Redesigning a nanobody against a MerR family regulator

The target was a MerR family DNA-binding transcriptional regulator from Candidatus Roizmanbacteria, possibly a single domain of the protein.

Target sequence: MSISTKPVRKISLDDLPDLLTIREVAEILRISPLTIKRWGKKGKLPAIRINSRGDRRYRKEVILRLLGVEEER

Starting nanobody (VHH), 126 residues: QVQLVESGGGLVQAGGSLRLSCAASGRTSSDYNMGWFRQAPGKEREIVGAILPSGRFTYYADSVRGRVTISRDYAQNTVYLQMNSLKPEDTAVYYCAARPARSPLGVGRSDGQDYWGQGTQVTVSS

Predicted complex (target, then binder):
Amino acid sequence: MSISTKPVRKISLDDLPDLLTIREVAEILRISPLTIKRWGKKGKLPAIRINSRGDRRYRKEVILRLLGVEEER
Amino acid sequence: QVQLVESGGGLVQAGGSLRLSCAASGRTSSDYNMGWFRQAPGKEREIVGAILPSGRFTYYADSVRGRVTISRDYAQNTVYLQMNSLKPEDTAVYYCAARPARSPLGVGRSDGQDYWGQGTQVTVSS
Repeated sequence: MSISTKPVRKISLDDLPDLLTIREVAEILRISPLTIKRWGKKGKLPAIRINSRGDRRYRKEVILRLLGVEEER
Repeated sequence: QVQLVESGGGLVQAGGSLRLSCAASGRTSSDYNMGWFRQAPGKEREIVGAILPSGRFTYYADSVRGRVTISRDYAQNTVYLQMNSLKPEDTAVYYCAARPARSPLGVGRSDGQDYWGQGTQVTVSS
């Protein structure tokens, strides 16, 4: 293992970009990528495909609502 | 079972600062999401901010963003809410709340918390 230092700091969810990768979603929600994909198929967490490779992105707005930190009206 | 005890509330002048503490005891650990809520007279209890289980992600309500910081001392099993630039509108009873770390959905919902403290009054005078 090479010796390196990298910044460790808290990340405000509000400071995240509007679109999140599946890995970011998995870390925030503590669920597997398979569950995330299943929720996408069900419409609970719709995936956005952003390139020819079909990479998935997820709207932060939806993540915040799932966390209950933003009010739905 | 988790017991939560808030402290650090009080009367403060507008523009001042307070640091609230939430000491957790019983079956306590990094296994819980921790959050701060507040309830002003005549209003519904609302989220102020939360710290997710990994400790890397925080959330702050729009009404307090930029003025509050949540931190966690795992050794003392305590969560802090540092509040700066306080306004009269921040006057409320502040509650610490907890829910299991493996179930982060609903961490910001007042009806989704497993444990609540008794609350600490913060009064900001103009």

The site combined helical target residues, including L13, D14, E27 to L29, W39, L66 and L67, with loop residues such as K10, I11, R30, G68 and V69. The nanobody, numbered sequentially rather than by an antibody scheme, met it mainly through CDR2 and CDR3. All structures and outcomes here were computed, and none was tested at the bench. Each step made one swap in the nanobody and was compared with the incumbent, the best design up to then.

1. A101D put a carboxylate in CDR3, where the alanine had only grazed target R30. Predicted affinity was higher, and this became the incumbent. D101 made no lasting target contact, but binder D31 gained a salt bridge to R30, while binder R102 came near that same positive charge. Any benefit was probably indirect, perhaps through local charge or loop shape.

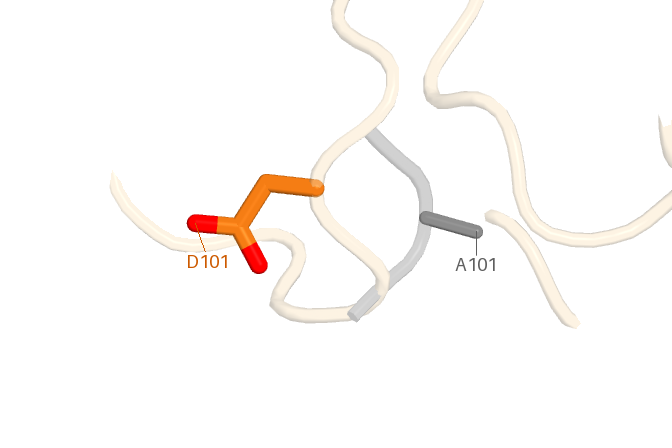
A101D with the old binder laid onto the new pose, old side chain gray and new orange; target residues, blue in these close-ups, are too distant to appear. In every panel, a dashed line is a polar contact in that particular model; only those that persist from model to model count as bonds in the text.

2. L52F enlarged a CDR2 leucine that lay in marginal contact with target L13, I28 and L67. The predicted effect was negative, so leucine stayed. The ring packed against L13 and L67, and binder D31 lost its salt bridge to R30. Extra hydrophobic contact alone was apparently not enough here.

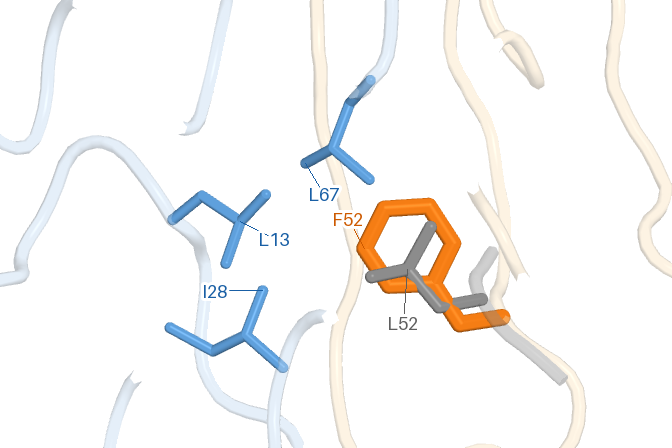
L52F with target L13, I28 and L67.

3. L105Y replaced a CDR3 leucine that rested on target L66. Predicted affinity fell, and the swap was dropped. Tyrosine still met L66, and it also packed against and hydrogen-bonded to target K44. These contacts do not explain the loss, though a larger, more polar group may suit this hydrophobic surface less well.

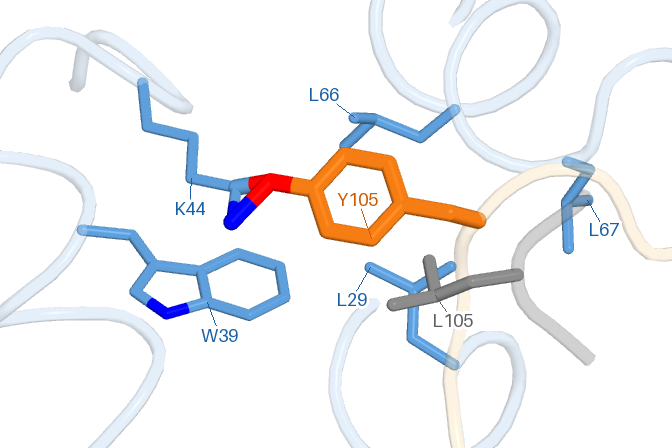
L105Y with target L29, W39, K44, L66 and L67.

4. P104A exchanged a CDR3 proline that lay against target L29, R30 and L67. Predicted affinity rose, making this the incumbent. Alanine packed on L29 and formed a main-chain hydrogen bond with it, plausibly using the amide hydrogen that proline lacks. In CDR2, L52 now packed against target L13, and F57 against L16.

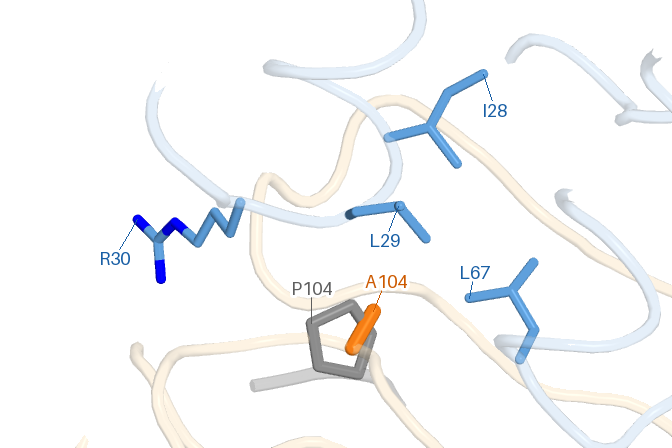
P104A with target I28, L29, R30 and L67.

5. T58Y altered a CDR2 threonine that touched target K10 and paired, backbone to backbone, with I11 and L13. Predicted affinity was about the same, and the incumbent stood. Tyrosine kept these contacts, and binder R56 picked up target V8. The pairing was strand-like, which probably made the side chain secondary.

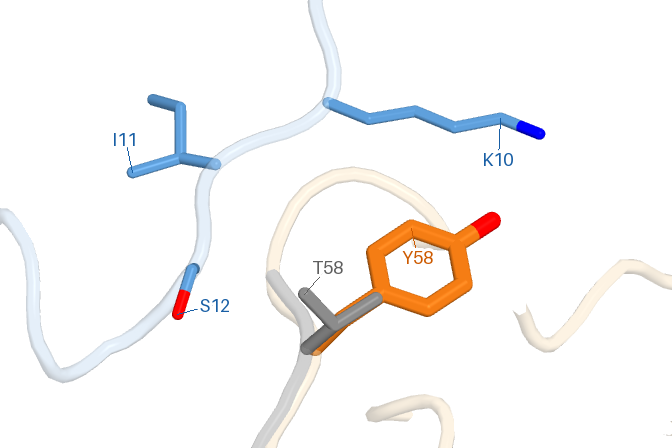
T58Y with target K10, I11 and S12.

6. D31N removed the charge from the CDR1 aspartate that formed a salt bridge with target R30. The predicted effect was neutral, so aspartate remained. Asparagine hydrogen-bonded to R30 instead, suggesting that the charge pairing itself was worth little.

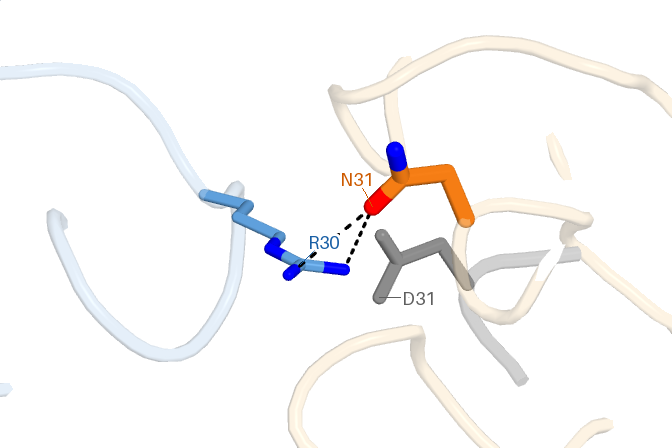
D31N with target R30.

7. T58I put a hydrophobic, branched residue in place of the threonine that contacted target K10, I11 and L13. Predicted affinity hardly moved, and the swap was not kept. Isoleucine preserved the packing and backbone pairing. Binder P53 gained a backbone hydrogen bond to R30, while Y59 lost its bond to the target V69 backbone. The threonine hydroxyl seemed dispensable.

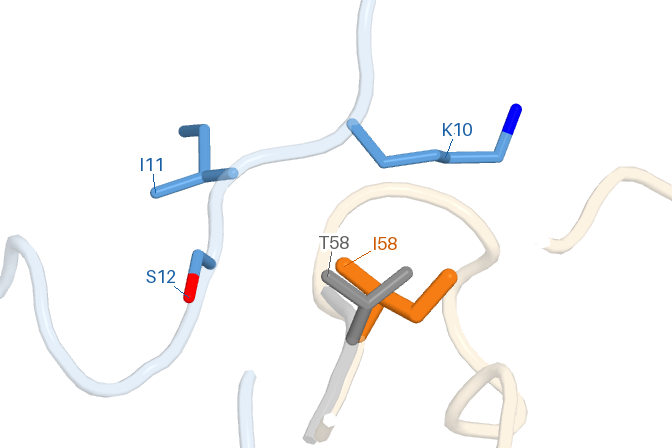
T58I with target K10, I11 and S12.

8. A104L enlarged the alanine that packed against target L29 and bonded to its main chain. Predicted affinity was much lower, and alanine stayed. Leucine retained both interactions and also pressed on R30, whose partners changed: binder D101 gained a salt bridge, D31 lost one, and P53 lost its packing. The extra bulk probably disturbed the fit around that arginine.

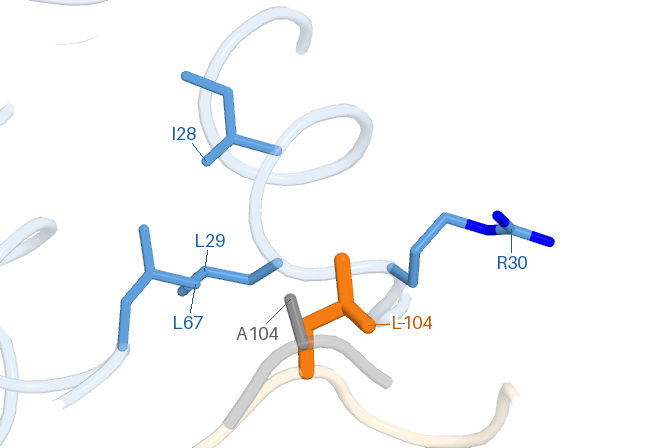
A104L with target I28, L29, R30 and L67.

9. L52V shortened the leucine, which by then packed against target L13 and L67. The predicted effect was negative, leaving the incumbent in place. Valine lost both contacts and only brushed I28, although binder R102 gained a backbone hydrogen bond to R30. It was probably too short to reach across this hydrophobic patch.

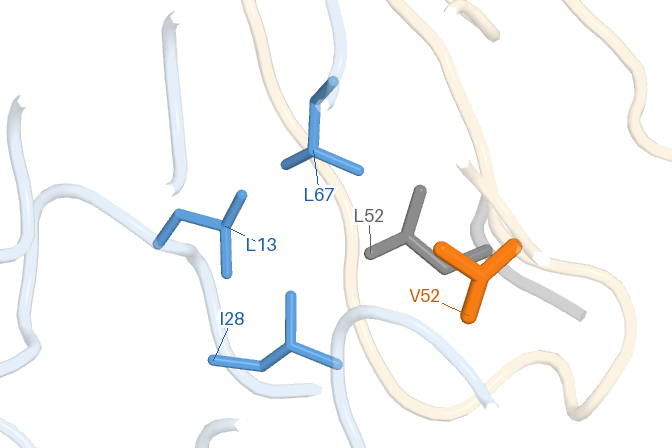
L52V with target L13, I28 and L67.

10. P53D introduced an acid at the CDR2 proline that lay against target R30. Predicted affinity declined, and proline was retained. Aspartate did form a salt bridge with R30, but neighbouring L52 came off target L13. The charge pair may not have repaid the loss of proline's packing and its restraint on the loop.

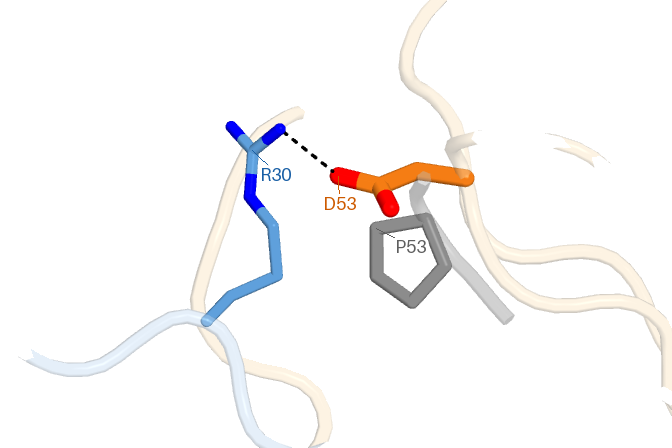
P53D with target R30.

11. V107T replaced a methyl with a hydroxyl on the CDR3 valine that packed against target L67 and bonded to its backbone. The predicted effect was strongly negative, and the swap was discarded. The pose shifted, leaving threonine without a stable contact. Binder S30, N33 and A50 found target R30, L67 and V69 respectively, but the D31 salt bridge went, as did L52's packing on L13 and F57's on L16. As the side chains are similar in shape, valine's nonpolar character probably helped hold the pose.

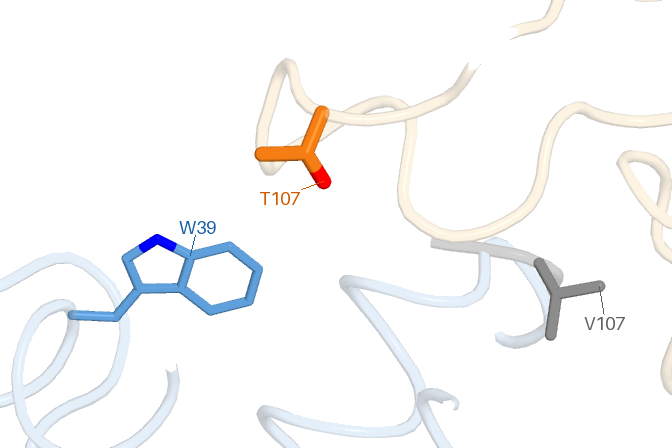
V107T with the old binder laid onto the new pose, and target W39.

12. G108P changed a CDR3 glycine that shared a main-chain hydrogen bond with target L67. Predicted affinity dropped sharply, so glycine stayed. Proline held no consistent target contact. Binder Y59 gained packing on target D14, but L52, F57 and T58 lost theirs on L13, L16 and K10 respectively. Proline's missing amide hydrogen and restricted backbone probably disrupted the way this loop met L67.

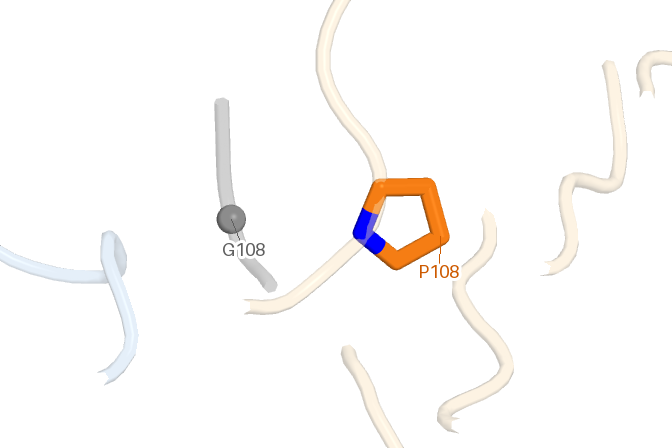
G108P with the old binder laid onto the new pose and no target residue near enough to draw.

13. L52W put tryptophan in place of the leucine resting on target L13 and L67. Predicted affinity was higher, and this design became the incumbent. Tryptophan kept those contacts, extended to I28 and R30, and hydrogen-bonded to the I28 backbone. Binder D31 traded its R30 salt bridge for a backbone hydrogen bond, N33 also bonded to R30, and the backbone of framework I70 bonded to target K10. The indole's wider reach and its NH donor, both missing from phenylalanine and valine, probably made the difference.

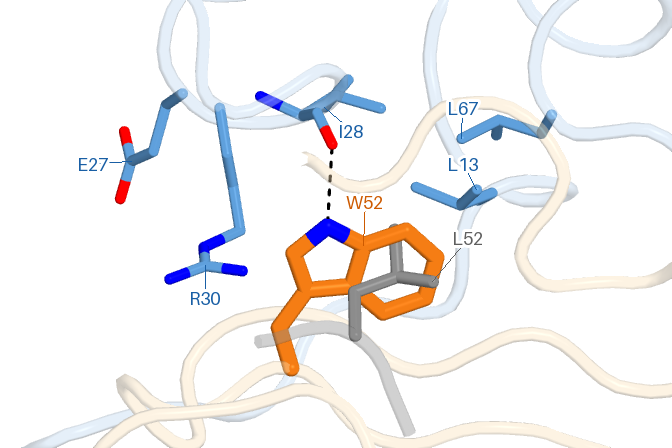
L52W with target L13, E27, I28, R30 and L67.

14. G106R added a long, charged side chain to a CDR3 glycine whose main chain bonded to target L66 and L67. Predicted affinity was essentially unchanged, and the incumbent held. Arginine kept the bond to L66 but not to L67. Its side chain found no partner, so it was probably just tolerated.

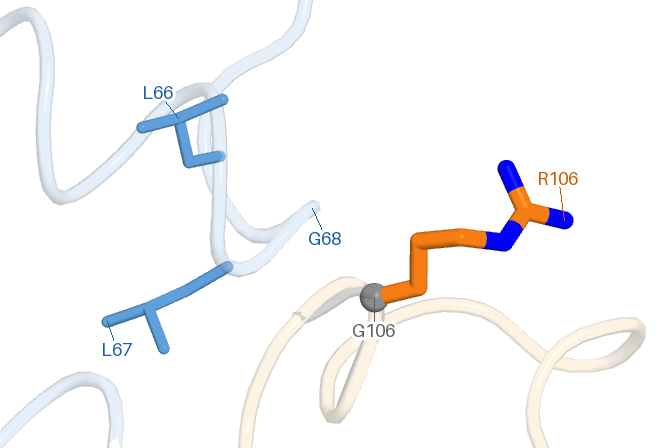
G106R with target L66, L67 and G68.

15. G108T placed threonine at the glycine that bonded to the target L67 backbone. The predicted effect was negligible, and glycine was kept. Threonine preserved that bond, added hydrogen bonds to the backbones of L67, G68 and V69, and packed on L67 and V69. Binder Y59 lost its own bond to V69, perhaps offsetting the gains. The position could apparently accept a side chain if the main-chain bond survived.

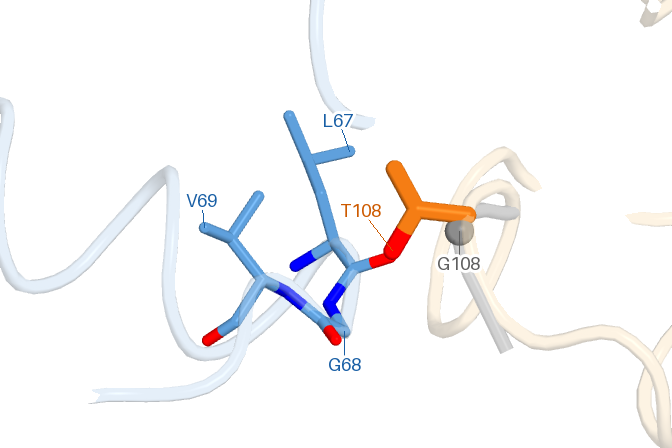
G108T with target L67, G68 and V69.

16. T58S trimmed a methyl from the threonine paired with the backbone of target I11 and L13. Predicted affinity stayed level, and the swap was not carried forward. Serine paired in the same way, as tyrosine and isoleucine had, again pointing to the main chain as the working part.

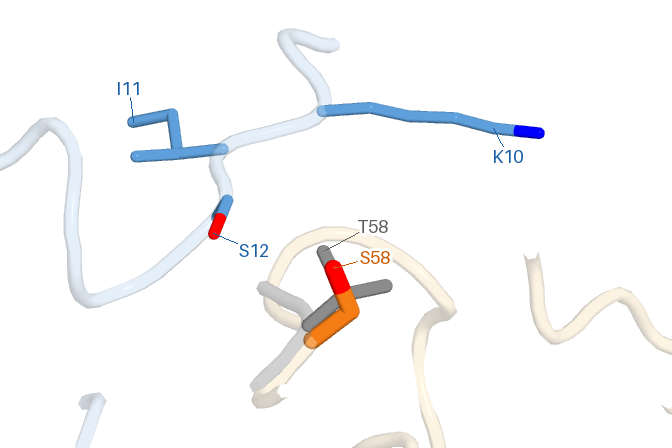
T58S with target K10, I11 and S12.

17. G55R replaced a CDR2 glycine that only skirted target V8 and K10. Predicted affinity was lower, so the incumbent stayed. Arginine scarcely reached K10; binder I70 lost its bond to that lysine, and D31 regained its salt bridge with R30. The cause was unclear, though positive charge near K10 or the loss of glycine's flexibility could have contributed.

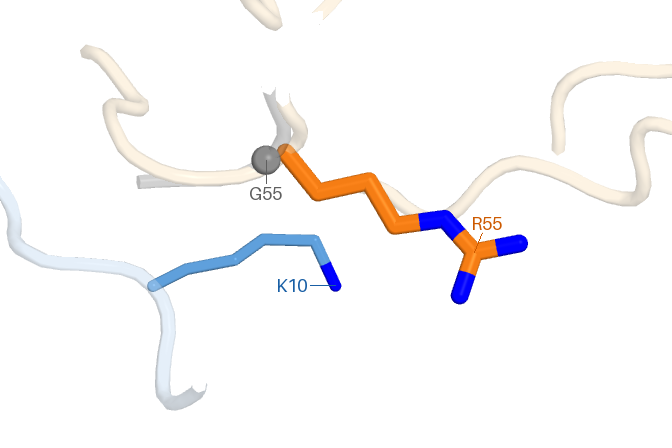
G55R with target K10.

18. A104P restored proline where alanine packed against target L29 and R30 and bonded to the L29 main chain. The predicted effect was negative and large, and alanine remained. Proline kept the packing but lost the hydrogen bond. Binder D31 and N33 also lost their bonds to R30, and W52 came off I28. Together with steps 4 and 8, this suggested a need for both a free backbone NH and a small side chain.

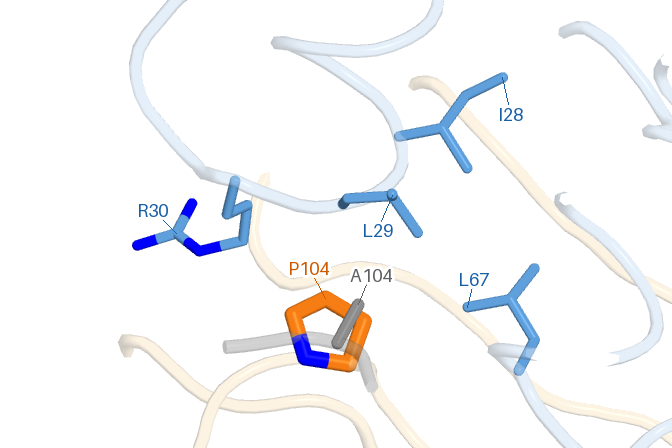
A104P with target I28, L29, R30 and L67.

19. D31H changed the aspartate whose backbone now hydrogen-bonded to target R30. There was no appreciable change in predicted affinity, and aspartate stayed. Histidine made the same bond, as might be expected of a main-chain contact.

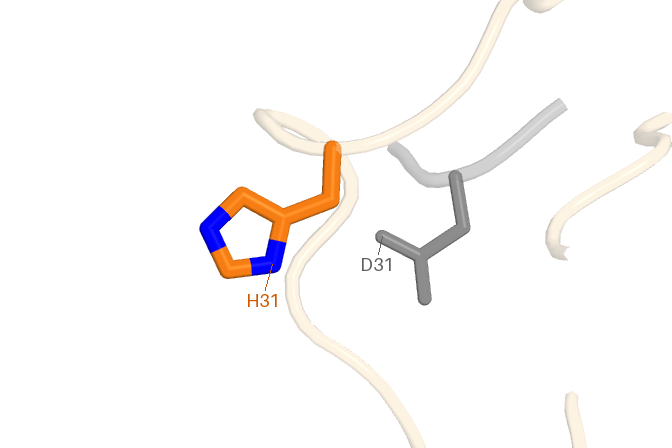
D31H, with no target residue near enough to draw.

The best design came from step 13 and carried A101D, P104A and L52W. Its predicted affinity was much higher than that of the starting nanobody, although confidence in the modelled interface was only moderate.

Final sequence: QVQLVESGGGLVQAGGSLRLSCAASGRTSSDYNMGWFRQAPGKEREIVGAIWPSGRFTYYADSVRGRVTISRDYAQNTVYLQMNSLKPEDTAVYYCAARPDRSALGVGRSDGQDYWGQGTQVTVSS

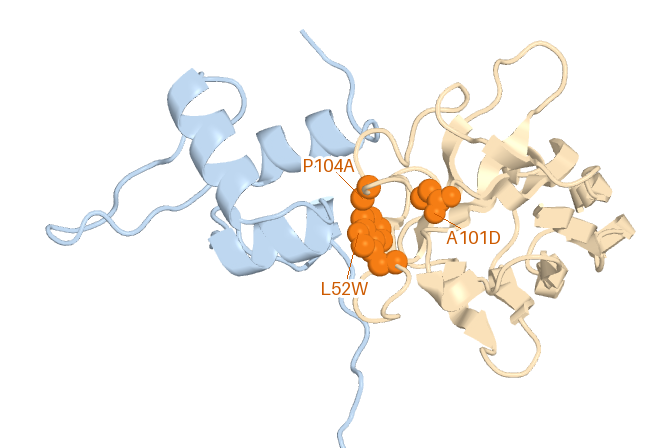
The final complex, target pale blue and binder pale orange, with side chains that differ from the start as orange spheres.

For this target, the predictions favored main-chain pairing supported by well-fitted hydrophobic side chains. In CDR2, they favored tryptophan at 52, spanning target L13, I28, R30 and L67 and bonding to the I28 backbone, with proline at 53 and glycine at 55. Binder R56 and T58 paired with the target backbone around I11 and L13. The packing of F57 and the salt bridges from R56 to target E27 and R65 to target D14 were present in both the starting and final designs, but were never tested by a swap.

In CDR3, the predictions favored aspartate at 101, a small residue with a free NH at 104 against target L29, leucine at 105 against W39 and L66, and nonpolar valine at 107 against L67. Binder positions 31, 58 and 106 tolerated the substitutions tried, and 108 accepted threonine. The predictions argued most strongly against proline at 104 or 108, bulk at 104, and a polar side chain at 107. They also gave little reason to chase salt bridges to target R30 at the expense of packing and backbone hydrogen bonds.